# Editing a nanobody against an anti-anti-sigma factor from Cyanobium gracile

A protein surface rich in arginine, lysine and glutamate poses a chemical problem. Its charges are well solvated, so a binder that covers them must replace the water it displaces, while also fitting the scattered hydrophobic side chains. The site considered here, on the anti-anti-sigma regulatory factor of Cyanobium gracile, spreads such a mixture across helices, strands and loops. All structures and binding outcomes below are computed predictions, not experimental measurements.

Target sequence: MIHPSGILDEVSGRALLGEVCQALSAGEERVVIACEGITFMDSNGFSALVRCLKKVREAGHRLSLQSPGPQMKMVLEMTGTDKIFEVV

Starting nanobody sequence: QVKLEESGGGLVQAGGSLRLSCAASGSVSSINYVGWFRQAPGKEREFVADINVLRGRTYYADSVKGRFTIYRDNYKNTVYLQMNSLKPEDTAVYYCNAQLRGDLPNYWGQGTQVTVSS

Modelled complex:
């Protein structure tokens, strides 16, 4: 389980993608991002999150978001991506 | 594209059992995962369980571990959710979900109602 914290932006988004790729290289079939520590997600952070999903799906595996906060949920709903991200 | 059809829902007494079925048709060879989500009135949709179709590996939400079992019939394109020791809090609409290799969207069934009476 991956635990990003603070603002999900371009820099932390790149770090998150790196952690996802590392989990995939370690053979993880279900990648879970614990979102309770994310206080805000900007457009660059959202783009990074989509790239994480693409990477996991290209590997034939499953990505889940755990406990997204209200601002993050609003971004997913506004972009229509709440239908493609799995919240657990 | 994939079409999912749920069945097996119904009314059951607490402590009872139900088995849900999710039959897949269409481009079924592309399915990586099949899973179950549920949504109770006034609550957000929550994950229940899934199975990797090729490897058979399963994953469960903590709230259902030890009570629910997800499994697949290798000769049918059908995934089952065996629900034992049912509680009133398991009452929800249960949705089947499939993830295809290379696709970003998930595919959803129409849902089947499970009602557990006390």
């Amino acid at each position: 389980m991956i635990h990003p914290s603070g603002i999900l932006d371009e820099v932390s988004g790149r770090a998150l993608l790196g952690e996802v790729c590392q989990a995939l290289s370690a053979g993880e079939e279900r990648v879970v991002i614990a979102c309770e520590g994310i206080t805000f997600m900007d457009s660059n952070g959202f783009s990074a999150l989509v790239r994480c999903l693409k990477k996991v799906r290209e590997a034939g595996h499953r990505l889940s978001l755990q406990s997204p906060g209200p601002q993050m949920k609003m971004v997913l709903e506004m972009t229509g991506t709440d239908k493609i991200f799995e919240v657990v | 594209q994939v079409k999912l059809e749920e069945s097996g829902g119904g009314l059951v007494q607490a402590g009872g059992s139900l088995r849900l079925s999710c039959a897949a048709s269409g481009s079924v060879s592309s399915i990586n995962y099949v899973g179950w989500f549920r949504q109770a009135p006034g609550k957000e949709r929550e994950f229940v369980a899934d199975i990797n179709v090729l490897r058979g590996r399963t994953y469960y939400a903590d709230s259902v571990k030890g009570r629910f079992t997800i499994y697949r019939d290798n000769y049918k394109n059908t995934v089952y959710l065996q629900m034992n020791s049912l509680k009133p809090e398991d009452t929800a609409v249960y949705y089947c979900n499939a993830q295809l290799r290379g696709d970003l969207p998930n595919y959803w069934g129409q849902g089947t109602q499970v009602t557990v009476s006390s």

Residues are numbered sequentially along each chain, not by an antibody scheme. Each candidate is made from, and compared with, the best design so far, called the parent. Edits are always in the 118-residue binder.

## P105->N

P105 lies in CDR3 and has no assignable contacts, because the starting design cannot be placed reliably on the target. Relative to this parent, the candidate with P105->N is predicted to bind far better, and it is carried forward.

N105 only grazes target R57, K83 and I84, too little to explain the gain. Removing proline may instead free the loop to adopt a shape that fits.

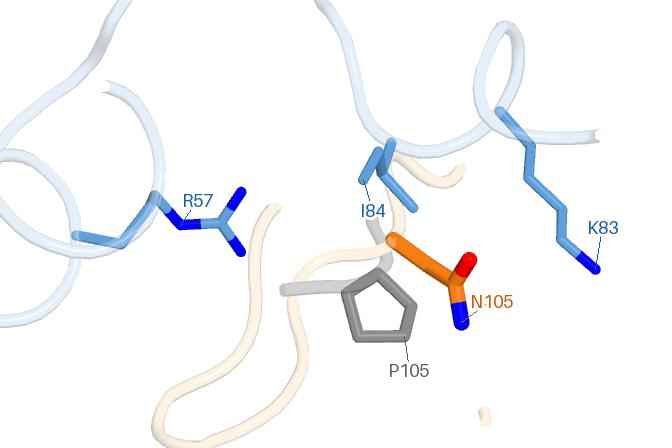
P105->N near target R57, K83 and I84, with the old side chain in gray, the new one in orange and target residues in blue. Each close-up shows one of several predicted models, with close polar atoms joined by dashes; the discussion ignores those that don't recur across predictions.

## Y33->R

Y33 in CDR1 rests against target H61 and R62. In the prediction, Y33->R renders the binder stickier toward the target, and this candidate becomes the parent.

R33 keeps the H61 contact, forms a salt bridge with target E29 and hydrogen bonds to the target G60 backbone. These gains plausibly outweigh its closeness to the like charge of target R62. Elsewhere, binder F37 meets R62 and binder Y59 shifts from target R30 to E29. Binder D50 loses a salt bridge to R30, and binder R57 loses its packing against E29.

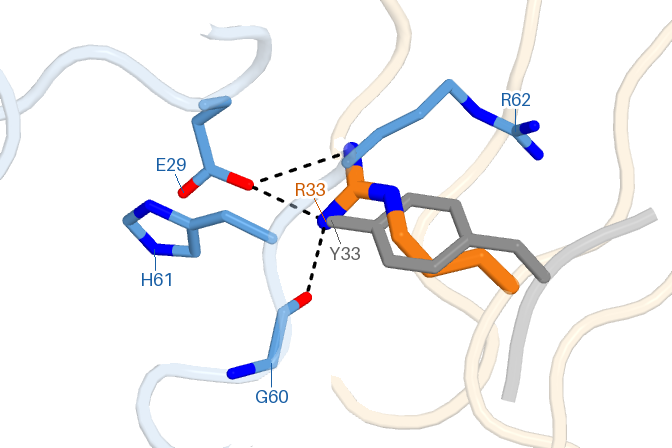
Y33->R with target E29, G60, H61 and R62.

## R57->Y

Binder R57, in CDR2, forms a salt bridge with target E29. R57->Y makes predicted binding essentially no different, so the parent stays.

The tyrosine only brushes E29, and binder Y59 moves from E29 back to target R30. This salt bridge appears dispensable, perhaps because binder R33 also pairs with E29.

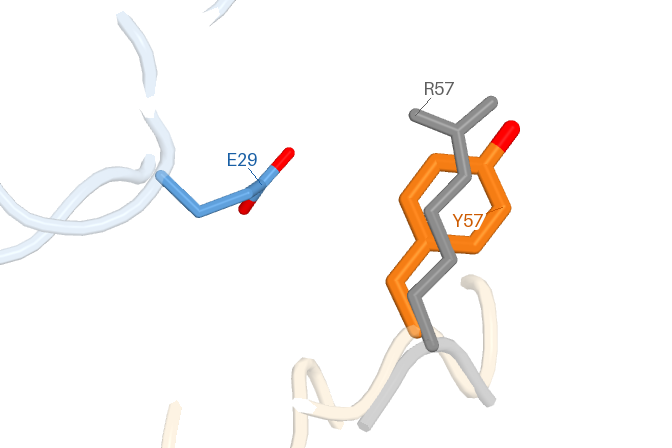
Binder R57->Y with target E29.

## D50->Q

D50 in CDR2 forms a salt bridge with target R62. With D50->Q introduced, predicted affinity falls sharply, and the edit is dropped.

The candidate has no dependable position on the target. Glutamine is longer and neutral, so the likely cause is the loss of a compact negative partner for the arginine.

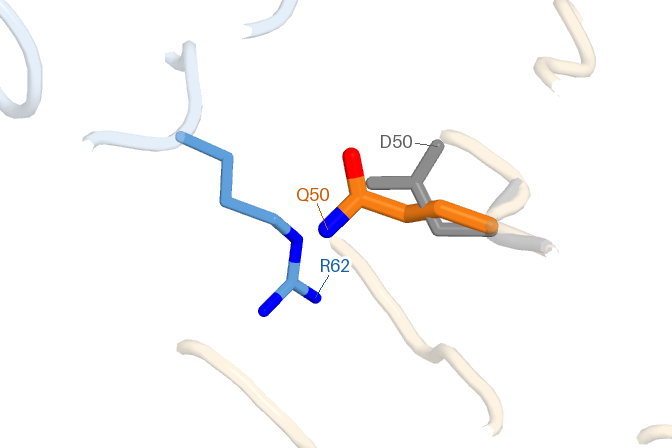
D50->Q laid onto the parent's pose, with target R62.

## R33->F and Q99->G

R33 engages target E29, G60 and H61, while Q99 in CDR3 lies against target R57. Relative to the parent, the candidate with R33->F and Q99->G is expected to bind far worse and is set aside.

F33 contacts target R57, H61 and R62, but G99 scarcely reaches R57. Binder N52 gains hydrogen bonds to target G60 and H61, binder R55 meets target E29, and binder N32 loses its bond to G60. The lost salt bridge, the lost side chain at 99, or both could be responsible.

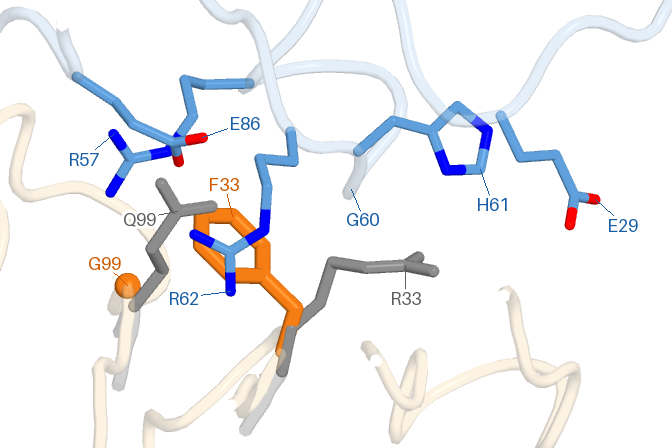
R33->F and Q99->G with target E29, R57, G60, H61, R62 and E86.

## N97->E

N97 in CDR3 hydrogen bonds to target R62. As modelled, N97->E renders the binder much less sticky, and asparagine stays.

E97 does form a salt bridge with R62, and binder D50 and Y59 gain contacts with target R30. However, binder N32 and N106 lose hydrogen bonds to the backbones of target G60 and K83, respectively, and binder F37 leaves target V88. Accommodating the longer side chain seems to disturb more than the new charge pair repays.

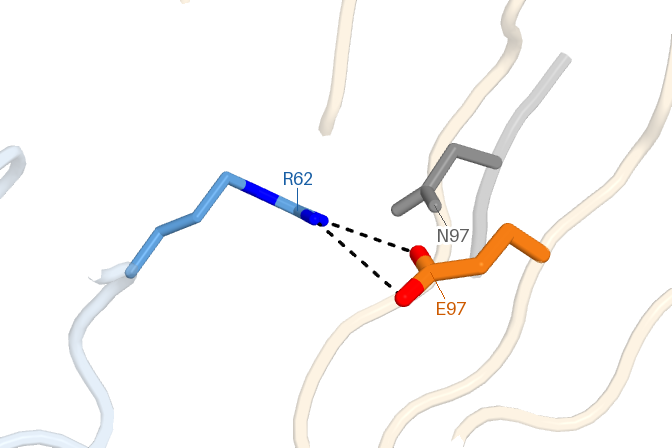
N97->E with target R62.

## Y59->R and Q99->S

Y59 in CDR2 lies against target E29 and hydrogen bonds to it, and Q99 contacts target R57. Together, Y59->R and Q99->S make predicted binding much weaker, and neither is kept.

No reliable complex emerges. Arginine could in principle pair with E29, but it lacks the tyrosine ring, and serine may be too short to cover target R57. The two effects cannot be separated.

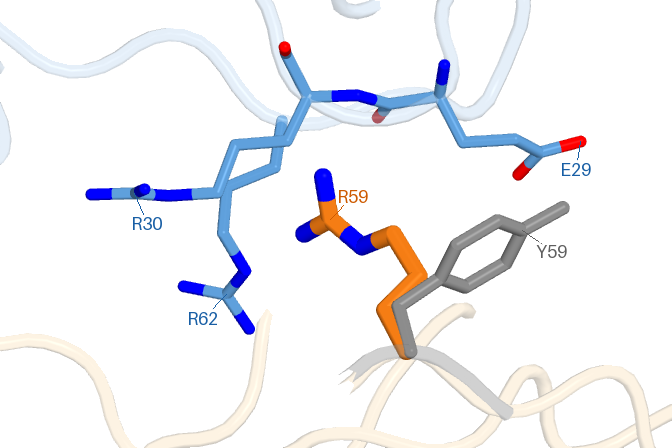
Y59->R laid onto the parent's pose, with target E29, R30 and R62.

## R57->H and Y59->R

Binder R57 and Y59 both engage target E29, through a salt bridge and a hydrogen bond respectively. With R57->H and Y59->R introduced, computed affinity falls steeply, and the parent stands.

The binder's placement becomes uncertain. Because position 57 tolerates tyrosine and both candidates containing R59 fare poorly, suspicion falls on Y59->R, although it is not tested alone.

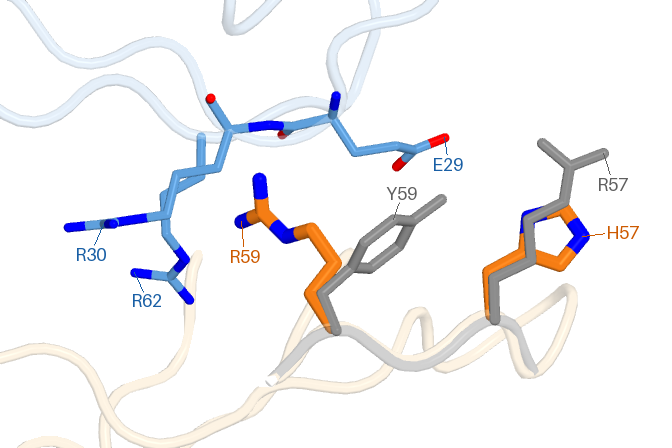
R57->H and Y59->R laid onto the parent's pose, with target E29, R30 and R62.

## V34->I

V34 in CDR1 makes only marginal contact with target R62. Relative to the parent, the candidate with V34->I is predicted to bind worse and is not retained.

I34 has no persistent target contact, while binder E44 gains one with target V88. These contacts do not explain the decline.

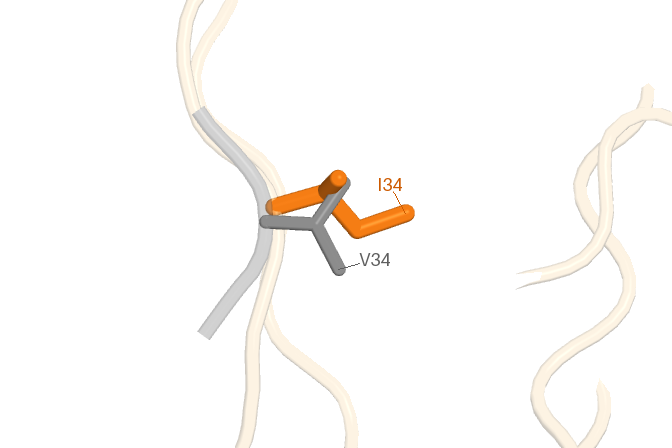
V34->I, with no target residue close enough to be drawn.

## D50->S

The carboxylate of D50 pairs with target R62 in the parent. In the prediction, D50->S renders the binder far less sticky, so aspartate remains.

The candidate finds no well-defined pose. A small polar residue fares poorly here, as the longer glutamine does, which suggests that the missing charge matters more than size.

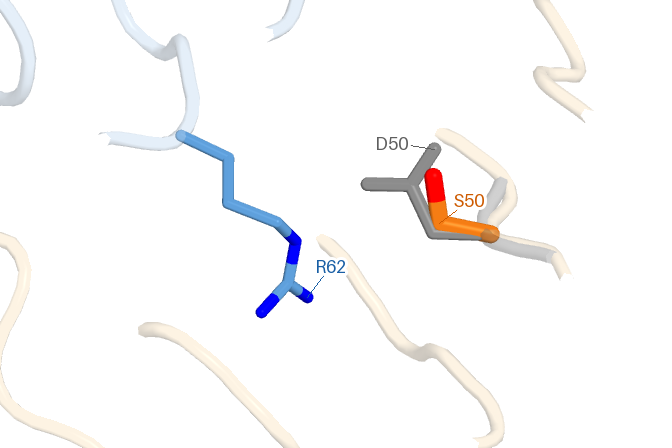
D50->S laid onto the parent's pose, with target R62.

## D50->N and N97->T

D50 and N97 converge on target R62, one by a salt bridge and the other by a hydrogen bond. D50->N with N97->T makes modelled binding much weaker, and both are discarded.

No trustworthy contacts can be assigned. Asparagine nearly preserves the shape of aspartate without its charge, so the result fits a need for an acid at 50, though T97 may contribute.

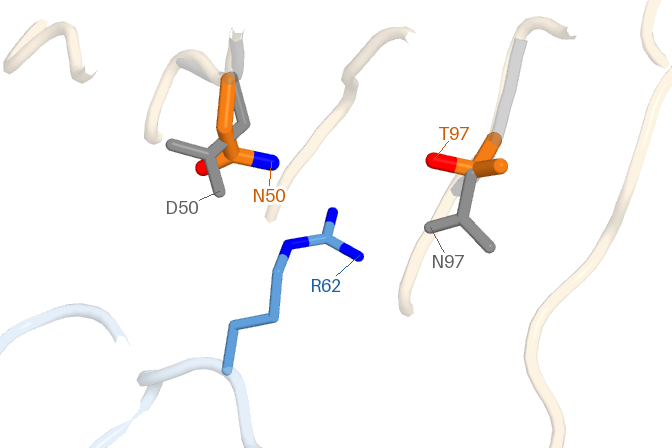
D50->N and N97->T laid onto the parent's pose, with target R62.

## G35->D and N105->M

G35 in CDR1 lightly contacts target R62, and N105 skims target R57, K83 and I84. With G35->D and N105->M introduced, expected affinity falls sharply, and the parent is unchanged.

The binder no longer settles into a clear position. There may be no room for a side chain at 35, even an acid near an arginine, or methionine may unsettle CDR3.

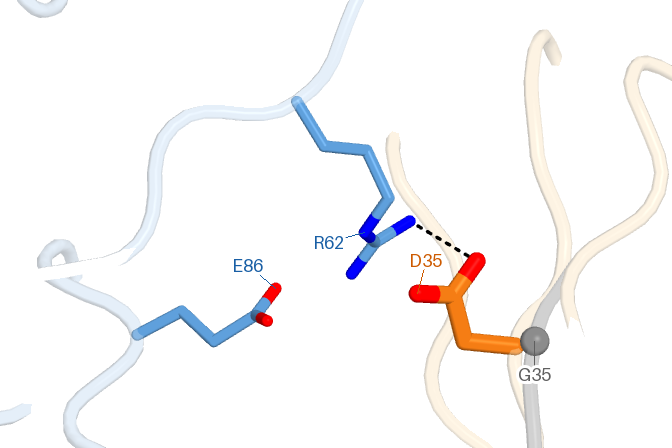
G35->D with target R62 and E86.

## N97->Q and L104->E

N97 hydrogen bonds to target R62. L104 in CDR3 nestles among target L53, K54, R57 and I84, with its backbone bonded to R57. Relative to the parent, the candidate with N97->Q and L104->E is predicted to bind far worse and is rejected.

Q97 still bonds to R62. E104 keeps the backbone bond, but its packing is reduced to K54. Loss of hydrophobic contact is the likelier cause, although a cost from the longer Q97 cannot be excluded.

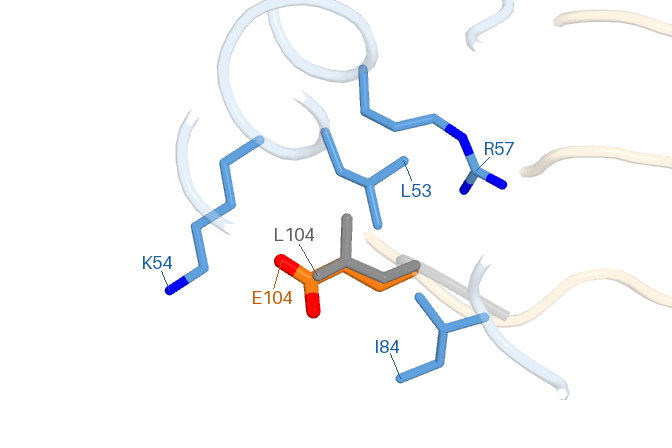
L104->E with target L53, K54, R57 and I84.

## L104->V

L104 covers the helical patch formed by target L53, K54, R57 and I84. As computed, L104->V renders the binder much less sticky, and leucine is kept.

The resulting complex is too uncertain to interpret. Valine is shorter and branches closer to the backbone, so this patch probably demands reach and shape as well as hydrophobicity.

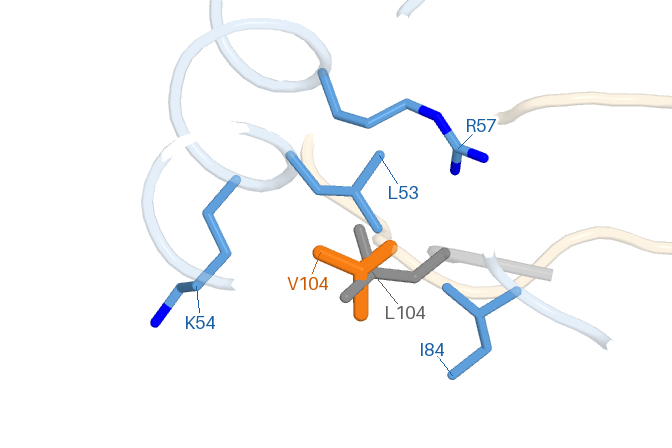
L104->V with target L53, K54, R57 and I84.

## N97->H

N97 supplies a hydrogen bond to target R62. N97->H makes predicted binding much weaker and is not adopted.

H97 holds no steady contact with the target. Binder F37 separates from target R62 and V88, and binder F47 from target R30. New contacts from binder Y59 to R30 and binder N106 to the target K83 backbone apparently do not compensate. As with glutamate, a larger residue at 97 seems to displace its surroundings.

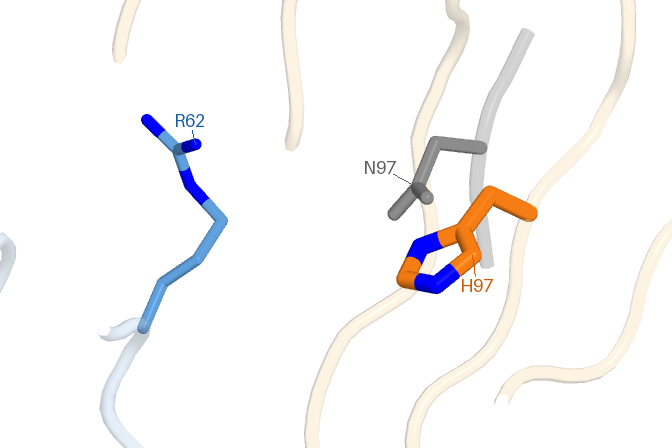
N97->H with target R62.

## Q99->H and D103->S

In CDR3, Q99 leans on target R57 and the backbone of D103 hydrogen bonds to that arginine. With Q99->H and D103->S introduced, predicted affinity rises, and both edits pass into the parent.

H99 lies against target R57 and R62 and hydrogen bonds to both. S103 preserves the backbone bond, while binder N32 loses its bond to target G60. A histidine ring bridging the arginines is a plausible source of the gain, but neither edit is tested alone.

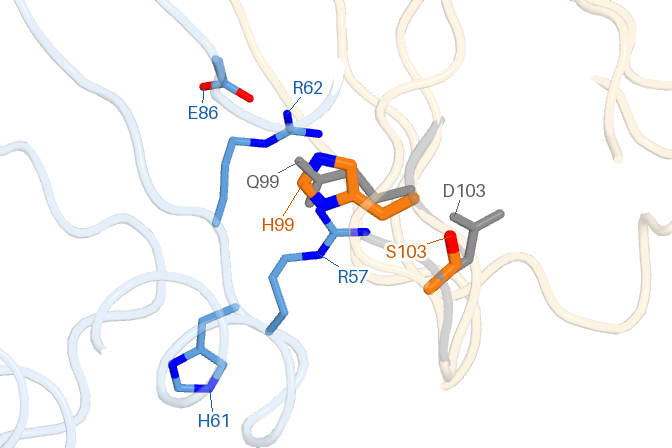
Q99->H and D103->S with target R57, H61, R62 and E86.

## R33->F

R33 pairs with target E29, bonds to the target G60 backbone and contacts target H61, close to the positive R62. Relative to the parent, the candidate with R33->F is expected to bind far worse, so arginine stays.

The candidate cannot be placed with confidence. Both phenylalanine and the original tyrosine trail arginine, suggesting that its polar contacts are worth more here than aromatic packing.

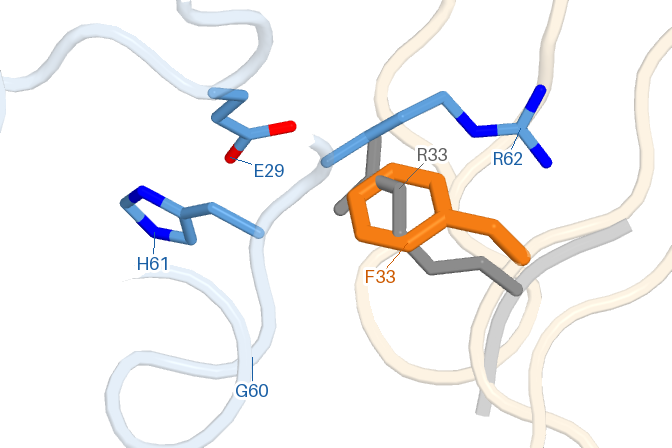
R33->F with target E29, G60, H61 and R62.

## N105->P

In the current parent, the backbone of N105 hydrogen bonds to target R57. In the prediction, the reversion N105->P renders the binder far less sticky, and it is dropped.

As in the starting design, no reliable pose emerges, despite the other retained edits. The proline ring probably prevents the loop shape that presents the CDR3 backbone and L104 to the target.

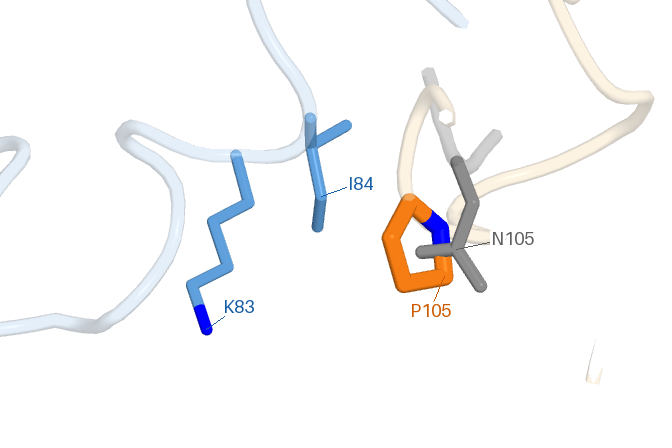
N105->P with target K83 and I84.

## R55->D and L100->D

R55 in CDR2 forms a salt bridge with target E29, and L100 in CDR3 just reaches target R57. R55->D with L100->D makes computed binding much weaker, and the parent is retained.

The binder's position is again unresolved. D55 would be expected to repel E29, and D100 might alter the CDR3 loop, but the share of each is unknown.

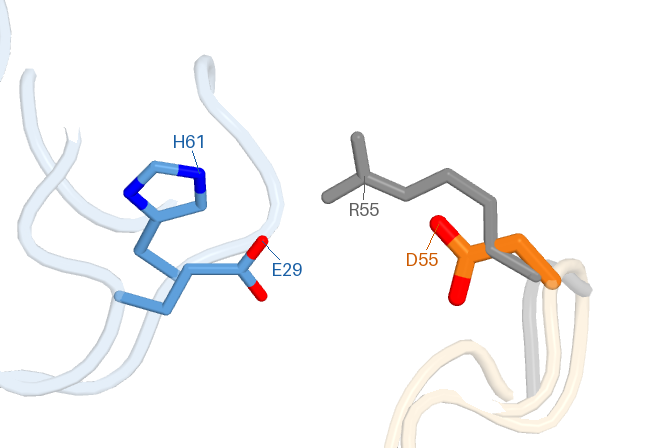
R55->D laid onto the parent's pose, with target E29 and H61.

## The design with Y33->R, Q99->H, D103->S and P105->N

The best design overall carries these four edits. It has a confidently modelled interface and is predicted to bind far better than the starting nanobody.

Final sequence: QVKLEESGGGLVQAGGSLRLSCAASGSVSSINRVGWFRQAPGKEREFVADINVLRGRTYYADSVKGRFTIYRDNYKNTVYLQMNSLKPEDTAVYYCNAHLRGSLNNYWGQGTQVTVSS

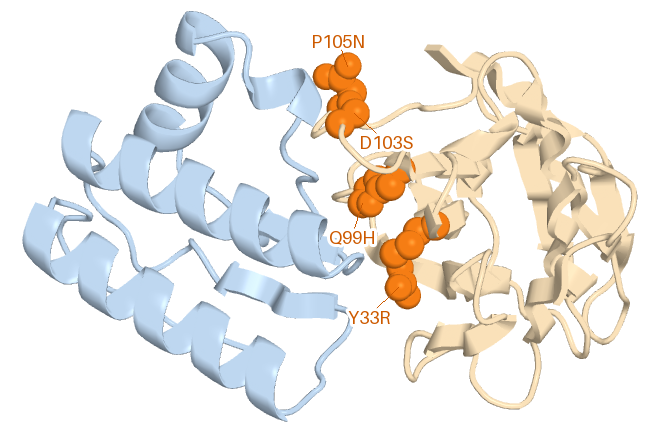
The whole final complex, with the target in pale blue, the binder in pale orange and side chains that differ from the start as orange spheres.

## What the predictions favor

Around target R62, the predictions favor a negative aspartate at binder position 50 and a compact asparagine at 97. Histidine at 99, introduced alongside serine at 103, links this region to target R57. On the helical patch they favor leucine at 104, with the backbone of binder residues 103 to 105 bonding to target R57. Asparagine at 105 appears to permit that arrangement.

At target E29, they favor arginine at binder position 33, accompanied by binder R55, Y59 and the more replaceable R57. The framework also takes part: binder F37 contacts target R62, E86 and V88, and binder F47 contacts target R30 and R62. Binder R45 and N106 bond to the backbones of target V87 and I84, respectively.

The predictions argue against proline at 105, a neutral residue at 50, larger side chains at 97, an aromatic at 33, isoleucine at 34, and a shorter or, less certainly, charged residue at 104. Although the site is rich in positive charge, every candidate that adds an acid is predicted to bind far worse, though most also carry a second edit. Complementary charge appears to help only where the side chain also fits.